Substitutions in a minibinder against a LysR substrate-binding domain

The target is a LysR substrate-binding domain-containing protein from Bacillales.

Target sequence: MQSIYKQDSHIGIVRGDHHWPYEKEIISEENICIISNSEIDIKDLPTMRRICYNTDPALNMVIDNWWKDNYSTPPLVTMNVDNMEIAKRMATNDLGYSIVPSIILEEHDKLFKMNLTNHNGENIKWTTWILYRKEFLTLSMVKEFVDFITDYFDENKCNLST

Starting binder sequence: SLADLFRSASARVENARSPRELRRAALYILDYPDASGRRDAEIFFRFRSNKGRAFLARARRSRDGNGLLVKIAEIPESQ

In silico complex, binder last:
């Protein structure tokens, strides 16, 4: 995001934990979930068929770090598909499990799902951040955008957490 | 669908009219990287200030691919 200042862009939107020494605020959070056609015992995951897909390197890193924190052997990757929607379809058809952000899951999906958790039992979040510097809030278009986006998500955060 | 919005190399999301729509479009661009097409995708988001000034936000994937860079301009549709 250091290119923000070089490109006349005073606002960045990023996924995952980024090193940014100035202002940042959360504008979205979702869980990361294991999905499969049938119930999973998480101890068996290293021997189960895993469906991988192409996605953002940052998401891959979060999932890989979780794997390394929980298992000493690599996953048994049996498929690599073009995107997470295809991976979800393959899991629905009992071709293995996949690990996906919860935003693509719908209440009517007929899938077993289990949230990834850290060592404290907390759900691992896939987080979207807005990045900016406060000194650029003197530009009215920057201030209005930041206010509009952050006001919405602050209200949602308060309402949804209860 | 959001997938339909990003089918071409220069697809644009027109009329993201709420923060929720902006969020979904941003997540789709960031979560569906490709080698051929969606690197150049843009999100257009129109919004108004509390005082009725109209703005257009344009978001594009950064050169390093790790985020979106946002440019905002005021537009003549004042109201």
């Amino acid at each position: 995001m250091q290119s923000i200042y070089k490109q006349d862009s005073h606002i960045g939107i990023v996924r995952g934990d980024h090193h940014w020494p100035y202002e940042k605020e959360i504008i979205s959070e979702e869980n990361i979930c294991i999905i499969s056609n049938s119930e999973i015992d998480i101890k068996d995951l290293p021997t189960m068929r895993r469906i991988c897909y192409n996605t953002d390197p940052a998401l891959n890193m979060v999932i890989d770090n979780w794997w390394k924190d929980n298992y000493s052997t690599p996953p048994l990757v049996t498929m690599n598909v073009d995107n997470m929607e295809i991976a979800k379809r393959m899991a629905t058809n009992d071709l293995g499990y996949s690990i996906v952000p919860s935003i693509i899951l719908e209440e009517h999906d007929k899938l077993f799902k289990m949230n990834l958790t850290n060592h404290n039992g907390e759900n691992i979040k896939w987080t979207t951040w807005i990045l900016y510097r406060k000194e650029f809030l003197t530009l009215s278009m920057v201030k209005e955008f930041v206010d509009f986006i952050t006001d919405y998500f602050d209200e949602n955060k308060c309402n949804l957490s209860t | 669908s959001l997938a339909d919005l990003f089918r071409s190399a220069s697809a644009r999301v027109e009329n993201a009219r709420s923060p929720r729509e902006l969020r979904r479009a941003a997540l789709y661009i960031l979560d569906y990287p490709d080698a051929s097409g969606r690197r150049d995708a843009e999100i257009f988001f129109r919004f108004r200030s509390n005082k009725g000034r109209a703005f257009l936000a344009r978001a594009r994937r950064s050169r390093d691919g790790n985020g979106l860079l946002v440019k905002i301009a005021e537009i003549p549709e004042s109201q």

All structures and binding changes here are computational predictions, not experimental observations.

Is F47K/L69H a predicted upgrade over the starting binder? No, it is a large downgrade. The binder's F47, on its second strand, rests against the target's helical E144, F145 and F148, and L69, on its fourth strand, meets target I4 and Q7. Both replacements only graze the target, so lost hydrophobic packing is a likely cause.

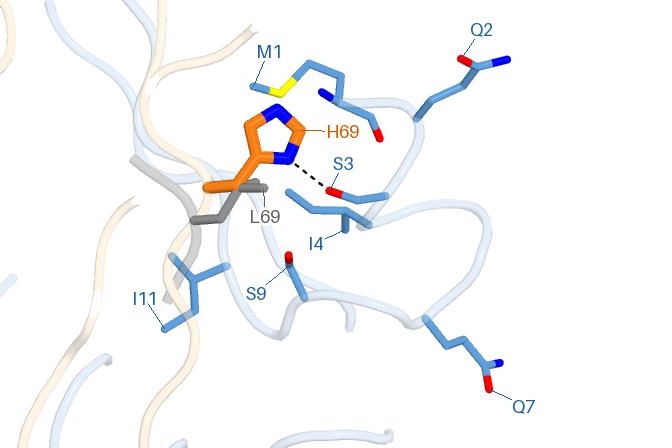
L69H near target I4, Q7 and I11, with the old side chain gray, the new one orange and target residues blue. Only one of the repeated predictions is pictured each time, with dashes for its possible hydrogen bonds; only those that persist from model to model count as bonds in the text.

Is F55E/G65K/I72L predicted to bind more poorly than the starting design? Yes, far more poorly, with no reliable bound structure. Binder strand residues F55 and I72 originally share target M141, while loop residue G65 has no steady partner. Placing a charge against this greasy patch could explain the loss, though no substitution is isolated.

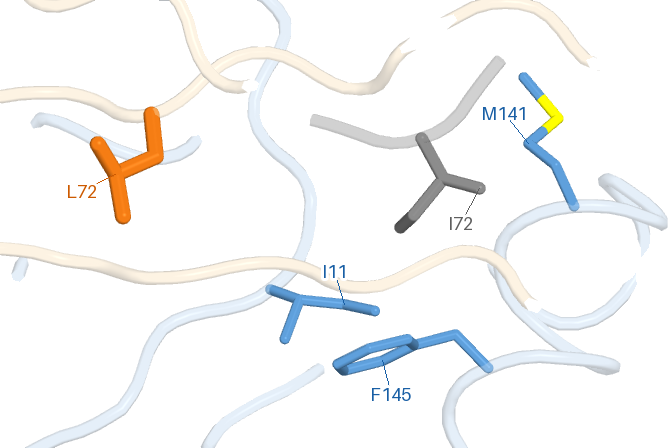
I72L, laid onto the earlier pose, beside target I11, M141 and F145.

Does P19Q/L27N/L30A move predicted binding up, down or not at all? Down. On the binder's second helix, P19 meets target F148 and Y152, L27 meets R15 and I103, and L30 meets R15. The polar replacements find no steady partners, alanine hardly reaches the target, and the binder shifts. This helix face seems to need nonpolar bulk.

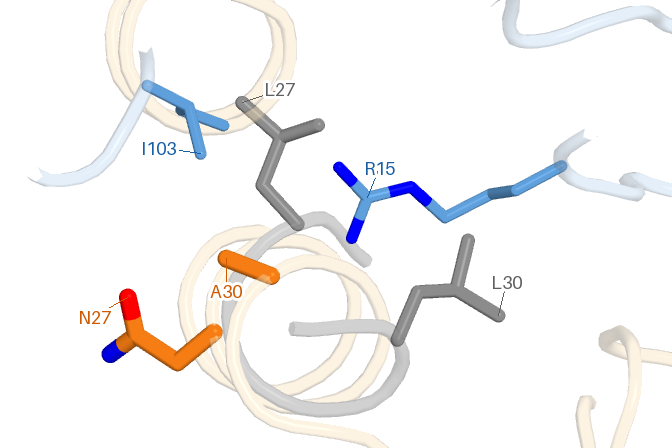
L30A and L27N near target R15 and I103, with the old binder laid onto the new pose.

Is F45Y/L69V modelled as better, worse or the same? Worse. On the binder's second strand, tyrosine keeps target F148 but loses F145, and on the fourth, the shorter valine keeps I4 but loses Q7. Even these conservative changes appear to loosen the fit.

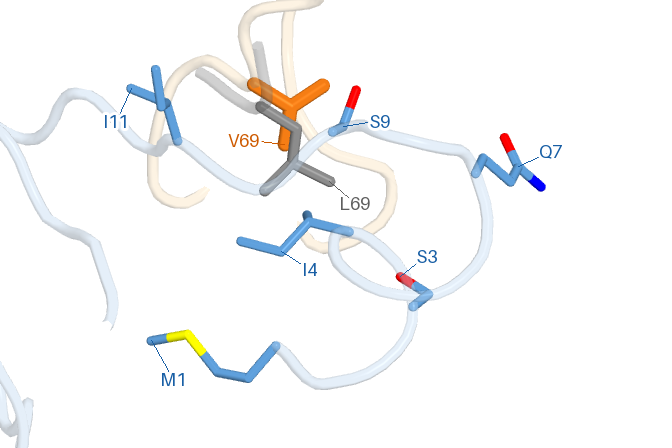
L69V near target I4, Q7 and I11.

Should L27W/F47Y/A57N be prioritized for making? No, predicted binding falls. Tryptophan reaches more of the target, adding M84, P101, I104 and W126. However, binder Y47 loses target E144, N57 on the third strand nearly loses alanine's contact with F145, and the binder repositions. Polar groups beside the target's phenylalanines may outweigh any benefit from tryptophan.

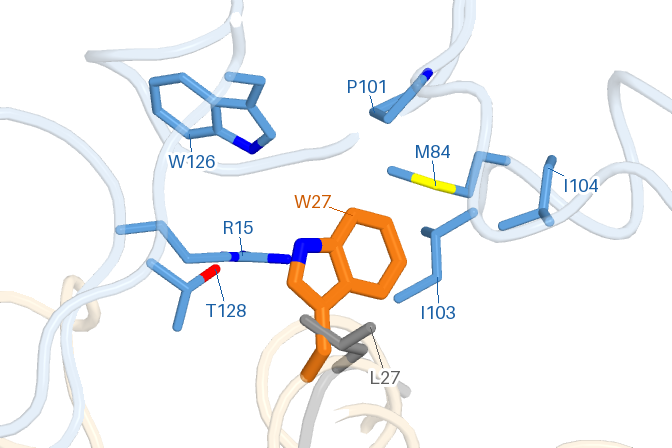
L27W among target R15, M84, P101, I103 and W126.

Does Y32E/V70A gain or lose predicted affinity? It gains, becoming the best design so far, and both substitutions carry forward. Binder loop position 32 gives up target N83. On the fourth strand, A70 sheds valine's contacts with target I13 and F145 but forms backbone hydrogen bonds with H10 as well as I11. The binder settles differently, bringing its R20 to target E155. Better strand pairing and the new placement may explain the gain.

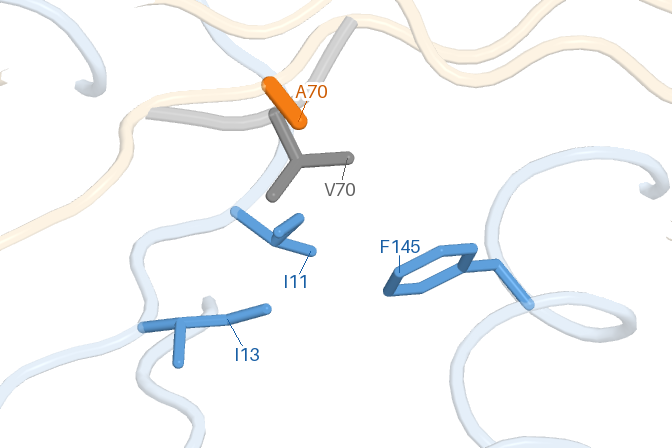
V70A beside target I11, I13 and F145.

Is S18D/R20W/K71E a predicted upgrade over the best design so far? No, it is a large downgrade. Binder loop position 18 stays peripheral. W20 trades a salt bridge with target E155 for contact with I103, binder R23 also loses its bridge to E155, and E71 leaves target H10. Making the binder more negative probably suits this acidic target poorly.

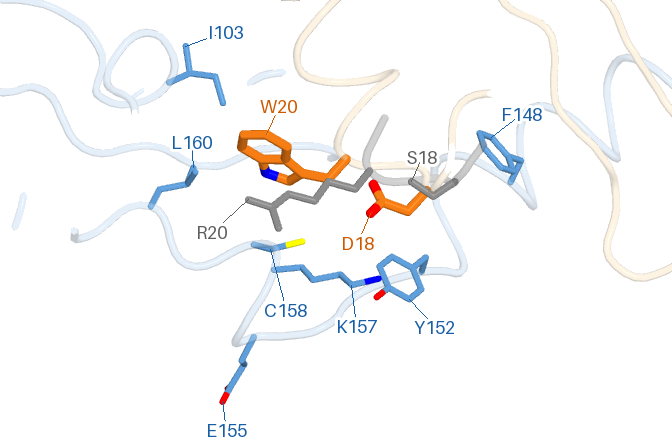
R20W and S18D near target I103, F148, Y152 and E155.

Is A70I/K71R a poorer binder in the model? No, it is about equivalent, and is not kept. Isoleucine preserves the backbone bonds and reaches target I13 and F145, while arginine touches H10 as lysine does. The added contacts bring no clear benefit, and suggest that position 70 need not be small.

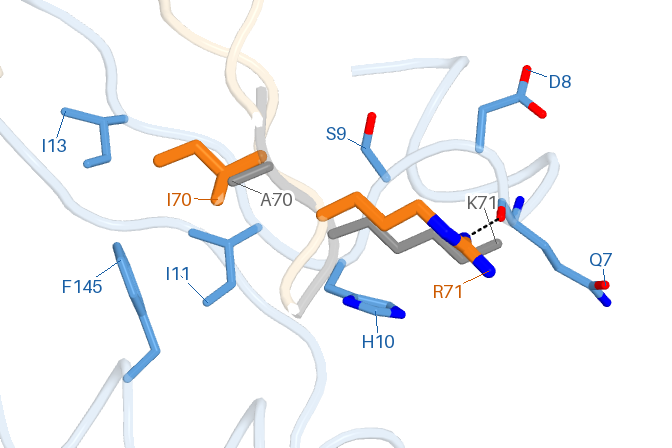
A70I and K71R near target H10, I11, I13 and F145.

Is predicted binding up, down or flat with P19K/R20E/K71E? Sharply down. Binder K19 gains a salt bridge to target D151, but E20 loses E155 and E71 again loses H10. The new bridge apparently cannot offset two charge reversals near acidic target residues, E155 and D8.

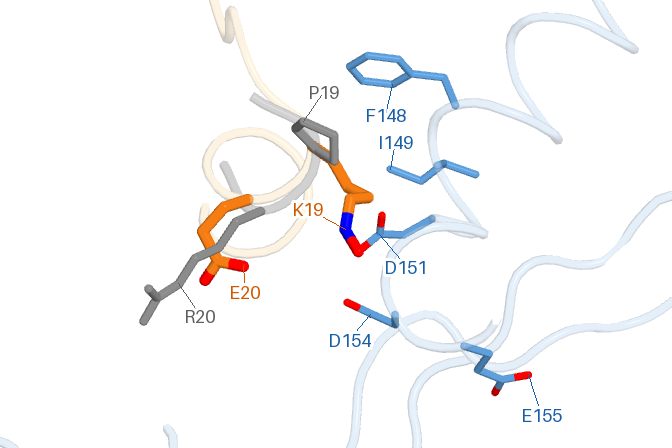
P19K and R20E near target F148, D151, D154 and E155.

Is L22M/I72M/A73L predicted to be better, worse or the same? Worse. On the binder's second helix, M22 keeps target F145 and F148 but loses I149. M72 gains I11 and V142 while losing side-chain contact with H10, and position 73 still only brushes M141. Flexible methionines may fit less snugly than the branched originals.

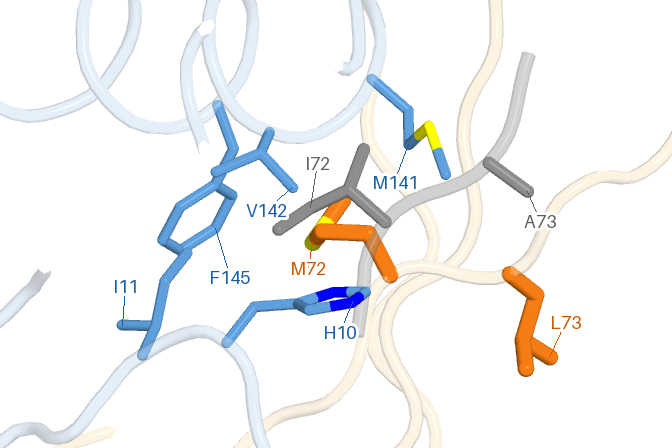
I72M and A73L near target H10, I11, M141, V142 and F145.

Does R20L/R23E deserve priority? No, modelled binding falls. Both binder arginines form salt bridges with target E155, and R23 also hydrogen-bonds to the backbone of I149 and D151. L20 instead touches Y152, while E23 turns to S28, I103 and F153. These contacts seem a poor exchange for the charged network.

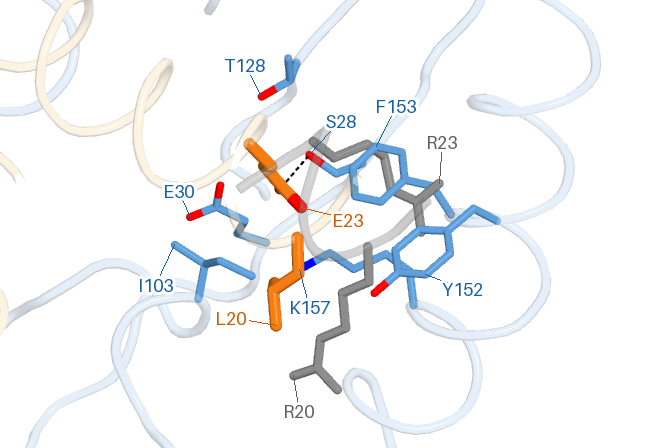
R23E and R20L near target S28, I103, Y152 and F153, with the old binder laid onto the new pose.

Does A70G/A73L gain or lose computed affinity? It loses. Glycine keeps the backbone bonds but has no methyl group to rest on target I11, and L73 finds no steady partner. Glycine's flexibility may also destabilize the binder's pairing strand.

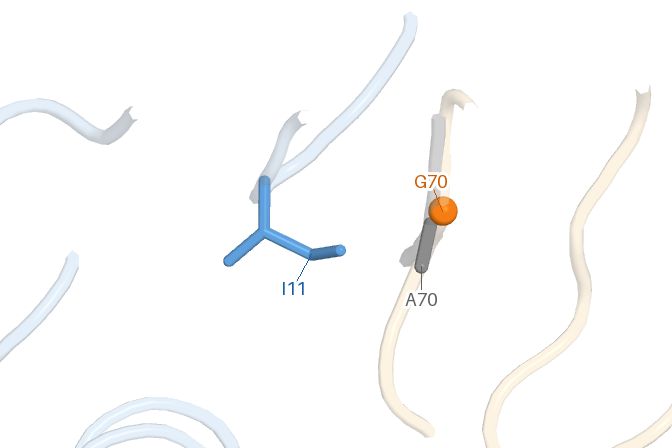
A70G beside target I11.

Is A16E/R63P an upgrade in the model? No, it is a large downgrade. Binder A16, on the first strand, only skims target F148, E16 has no steady contact, and loop position 63 has none before or after. Direct contacts explain little. Altered binder geometry is possible, since its P19, R20 and L22 all lose contacts.

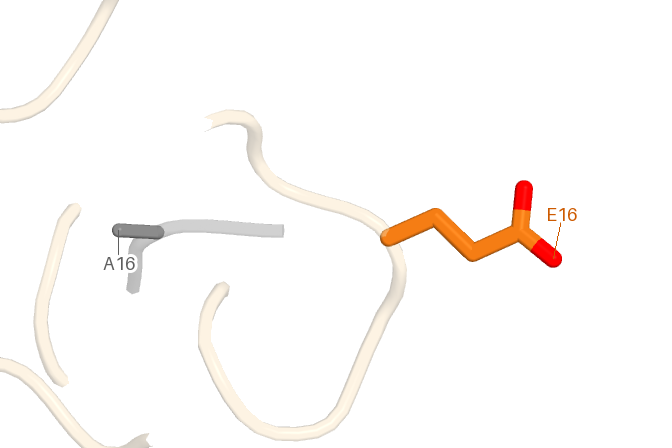
A16E, with the old binder laid onto the new pose and no target residue close enough to draw.

Is L22M/R48S/L68K expected to be a poorer binder? Yes, much poorer, and the model cannot place it reliably. Binder L22 normally sits against target F145, F148 and I149, strand residue R48 is marginal, and L68 pairs its backbone with target I13. Disturbing both the hydrophobic patch and the pairing strand may be responsible.

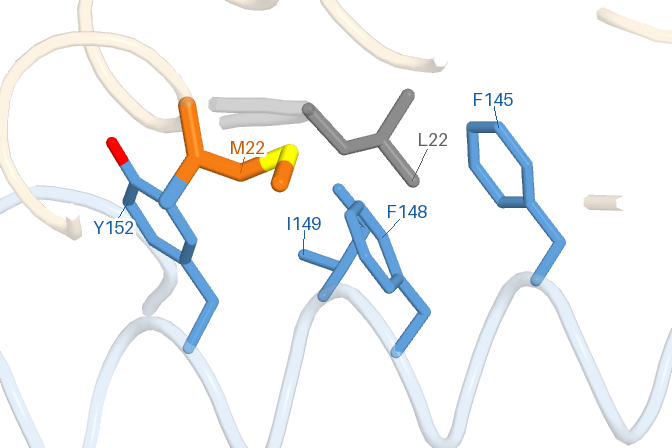
L22M near target F145, F148, I149 and Y152.

Does R46E/L68I/A70I send predicted binding up, down or nowhere? Down. Both isoleucines retain the strand pairing, and I70 adds target I13 and F145. Binder strand position 46 has no steady contact either way, but binder R23 loses its bonds to the target backbone. The charge reversal may act indirectly; the substituted residues' own contacts do not explain the loss.

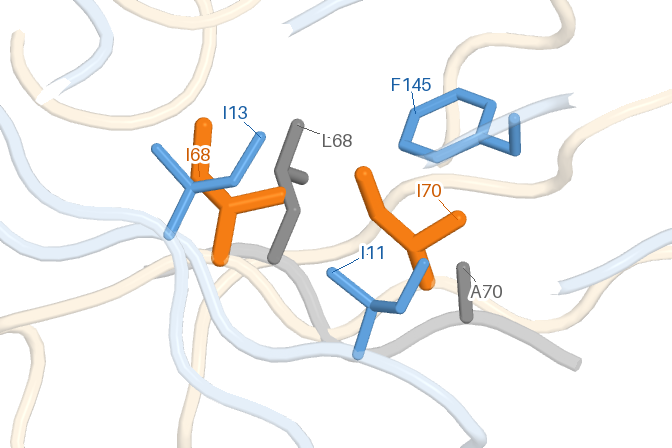
A70I and L68I beside target I11, I13 and F145.

Is L27F/L30V better, worse or the same in the model? Worse. Phenylalanine trades target S28 and T128 for R15, M84, P101 and W126, keeps I103, and hydrogen-bonds through its backbone to R15. Valine still touches R15, but binder R20 and A70 lose contacts. Valine's poor helix-forming tendency might cancel the broader packing.

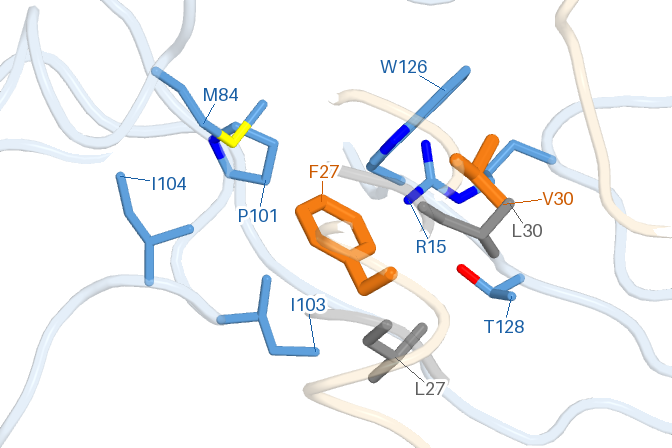
L27F and L30V near target R15, M84, P101, I103 and W126.

Should A26R/L30D/R60G be prioritized? No, predicted binding falls steeply, and no dependable complex emerges. Binder A26 and L30 lie near target I13 and R15 respectively, while strand residue R60 has no steady partner. Burying charges against the target strand probably hurts, even though aspartate could in principle pair with R15.

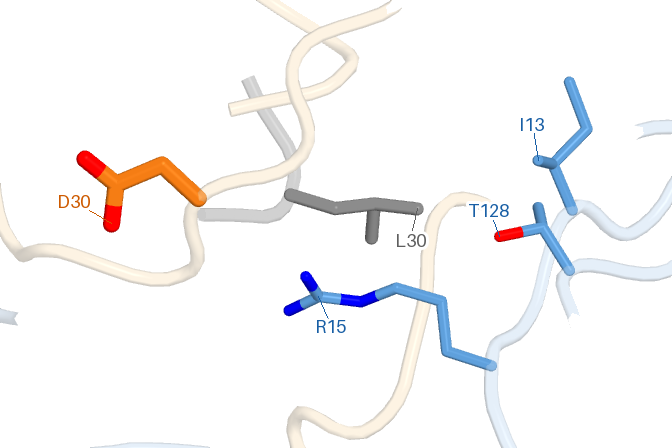
L30D near target I13, R15 and T128.

Does L27F/L68I/K71R gain or lose predicted affinity? It gains, and all three substitutions are kept. F27 again nestles among target R15, M84, P101, I103 and W126, now with binder L30 intact. I68 preserves the backbone pairing with I13. R71 goes beyond lysine's contact with H10, hydrogen-bonding to it and to the backbone of Q7 and D8. Each substitution also appears in a variant that does not improve, so none earns the credit alone.

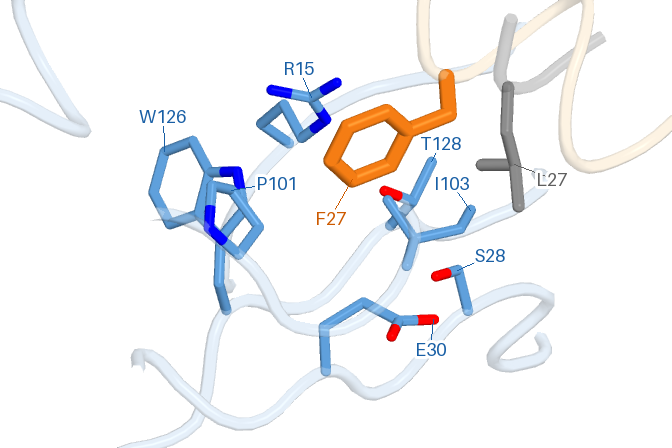
L27F among target R15, P101, I103 and W126.

The best design overall carries L27F/Y32E/L68I/V70A/K71R. It is predicted to bind far better than the start, with a confidently modelled interface.

Final binder sequence: SLADLFRSASARVENARSPRELRRAAFYILDEPDASGRRDAEIFFRFRSNKGRAFLARARRSRDGNGILARIAEIPESQ

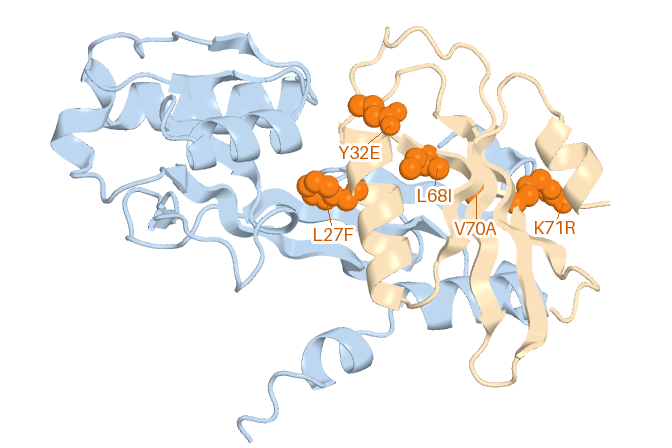
The final complex, with the target pale blue, the binder pale orange and side chains that differ from the start as orange spheres.

The predictions favor a binder whose residues 68 to 72 pair as a strand with target H10 to I13, with alanine at 70 and arginine at 71 in the best combination. Around target M141, F145, F148 and I149, they favor nonpolar side chains: L22, F47, F55, A57 and I72. On the binder's helix, they favor F27 together with L30 near target R15, and arginines at 20 and 23 facing target E155.

Variants with acidic residues at binder positions 20, 23 or 71, polar groups in the hydrophobic patches, a shortened side chain at 30 or glycine at 70 all fare worse in the model. Because the substitutions come in groups, these patterns are firmer than the verdict on any single residue.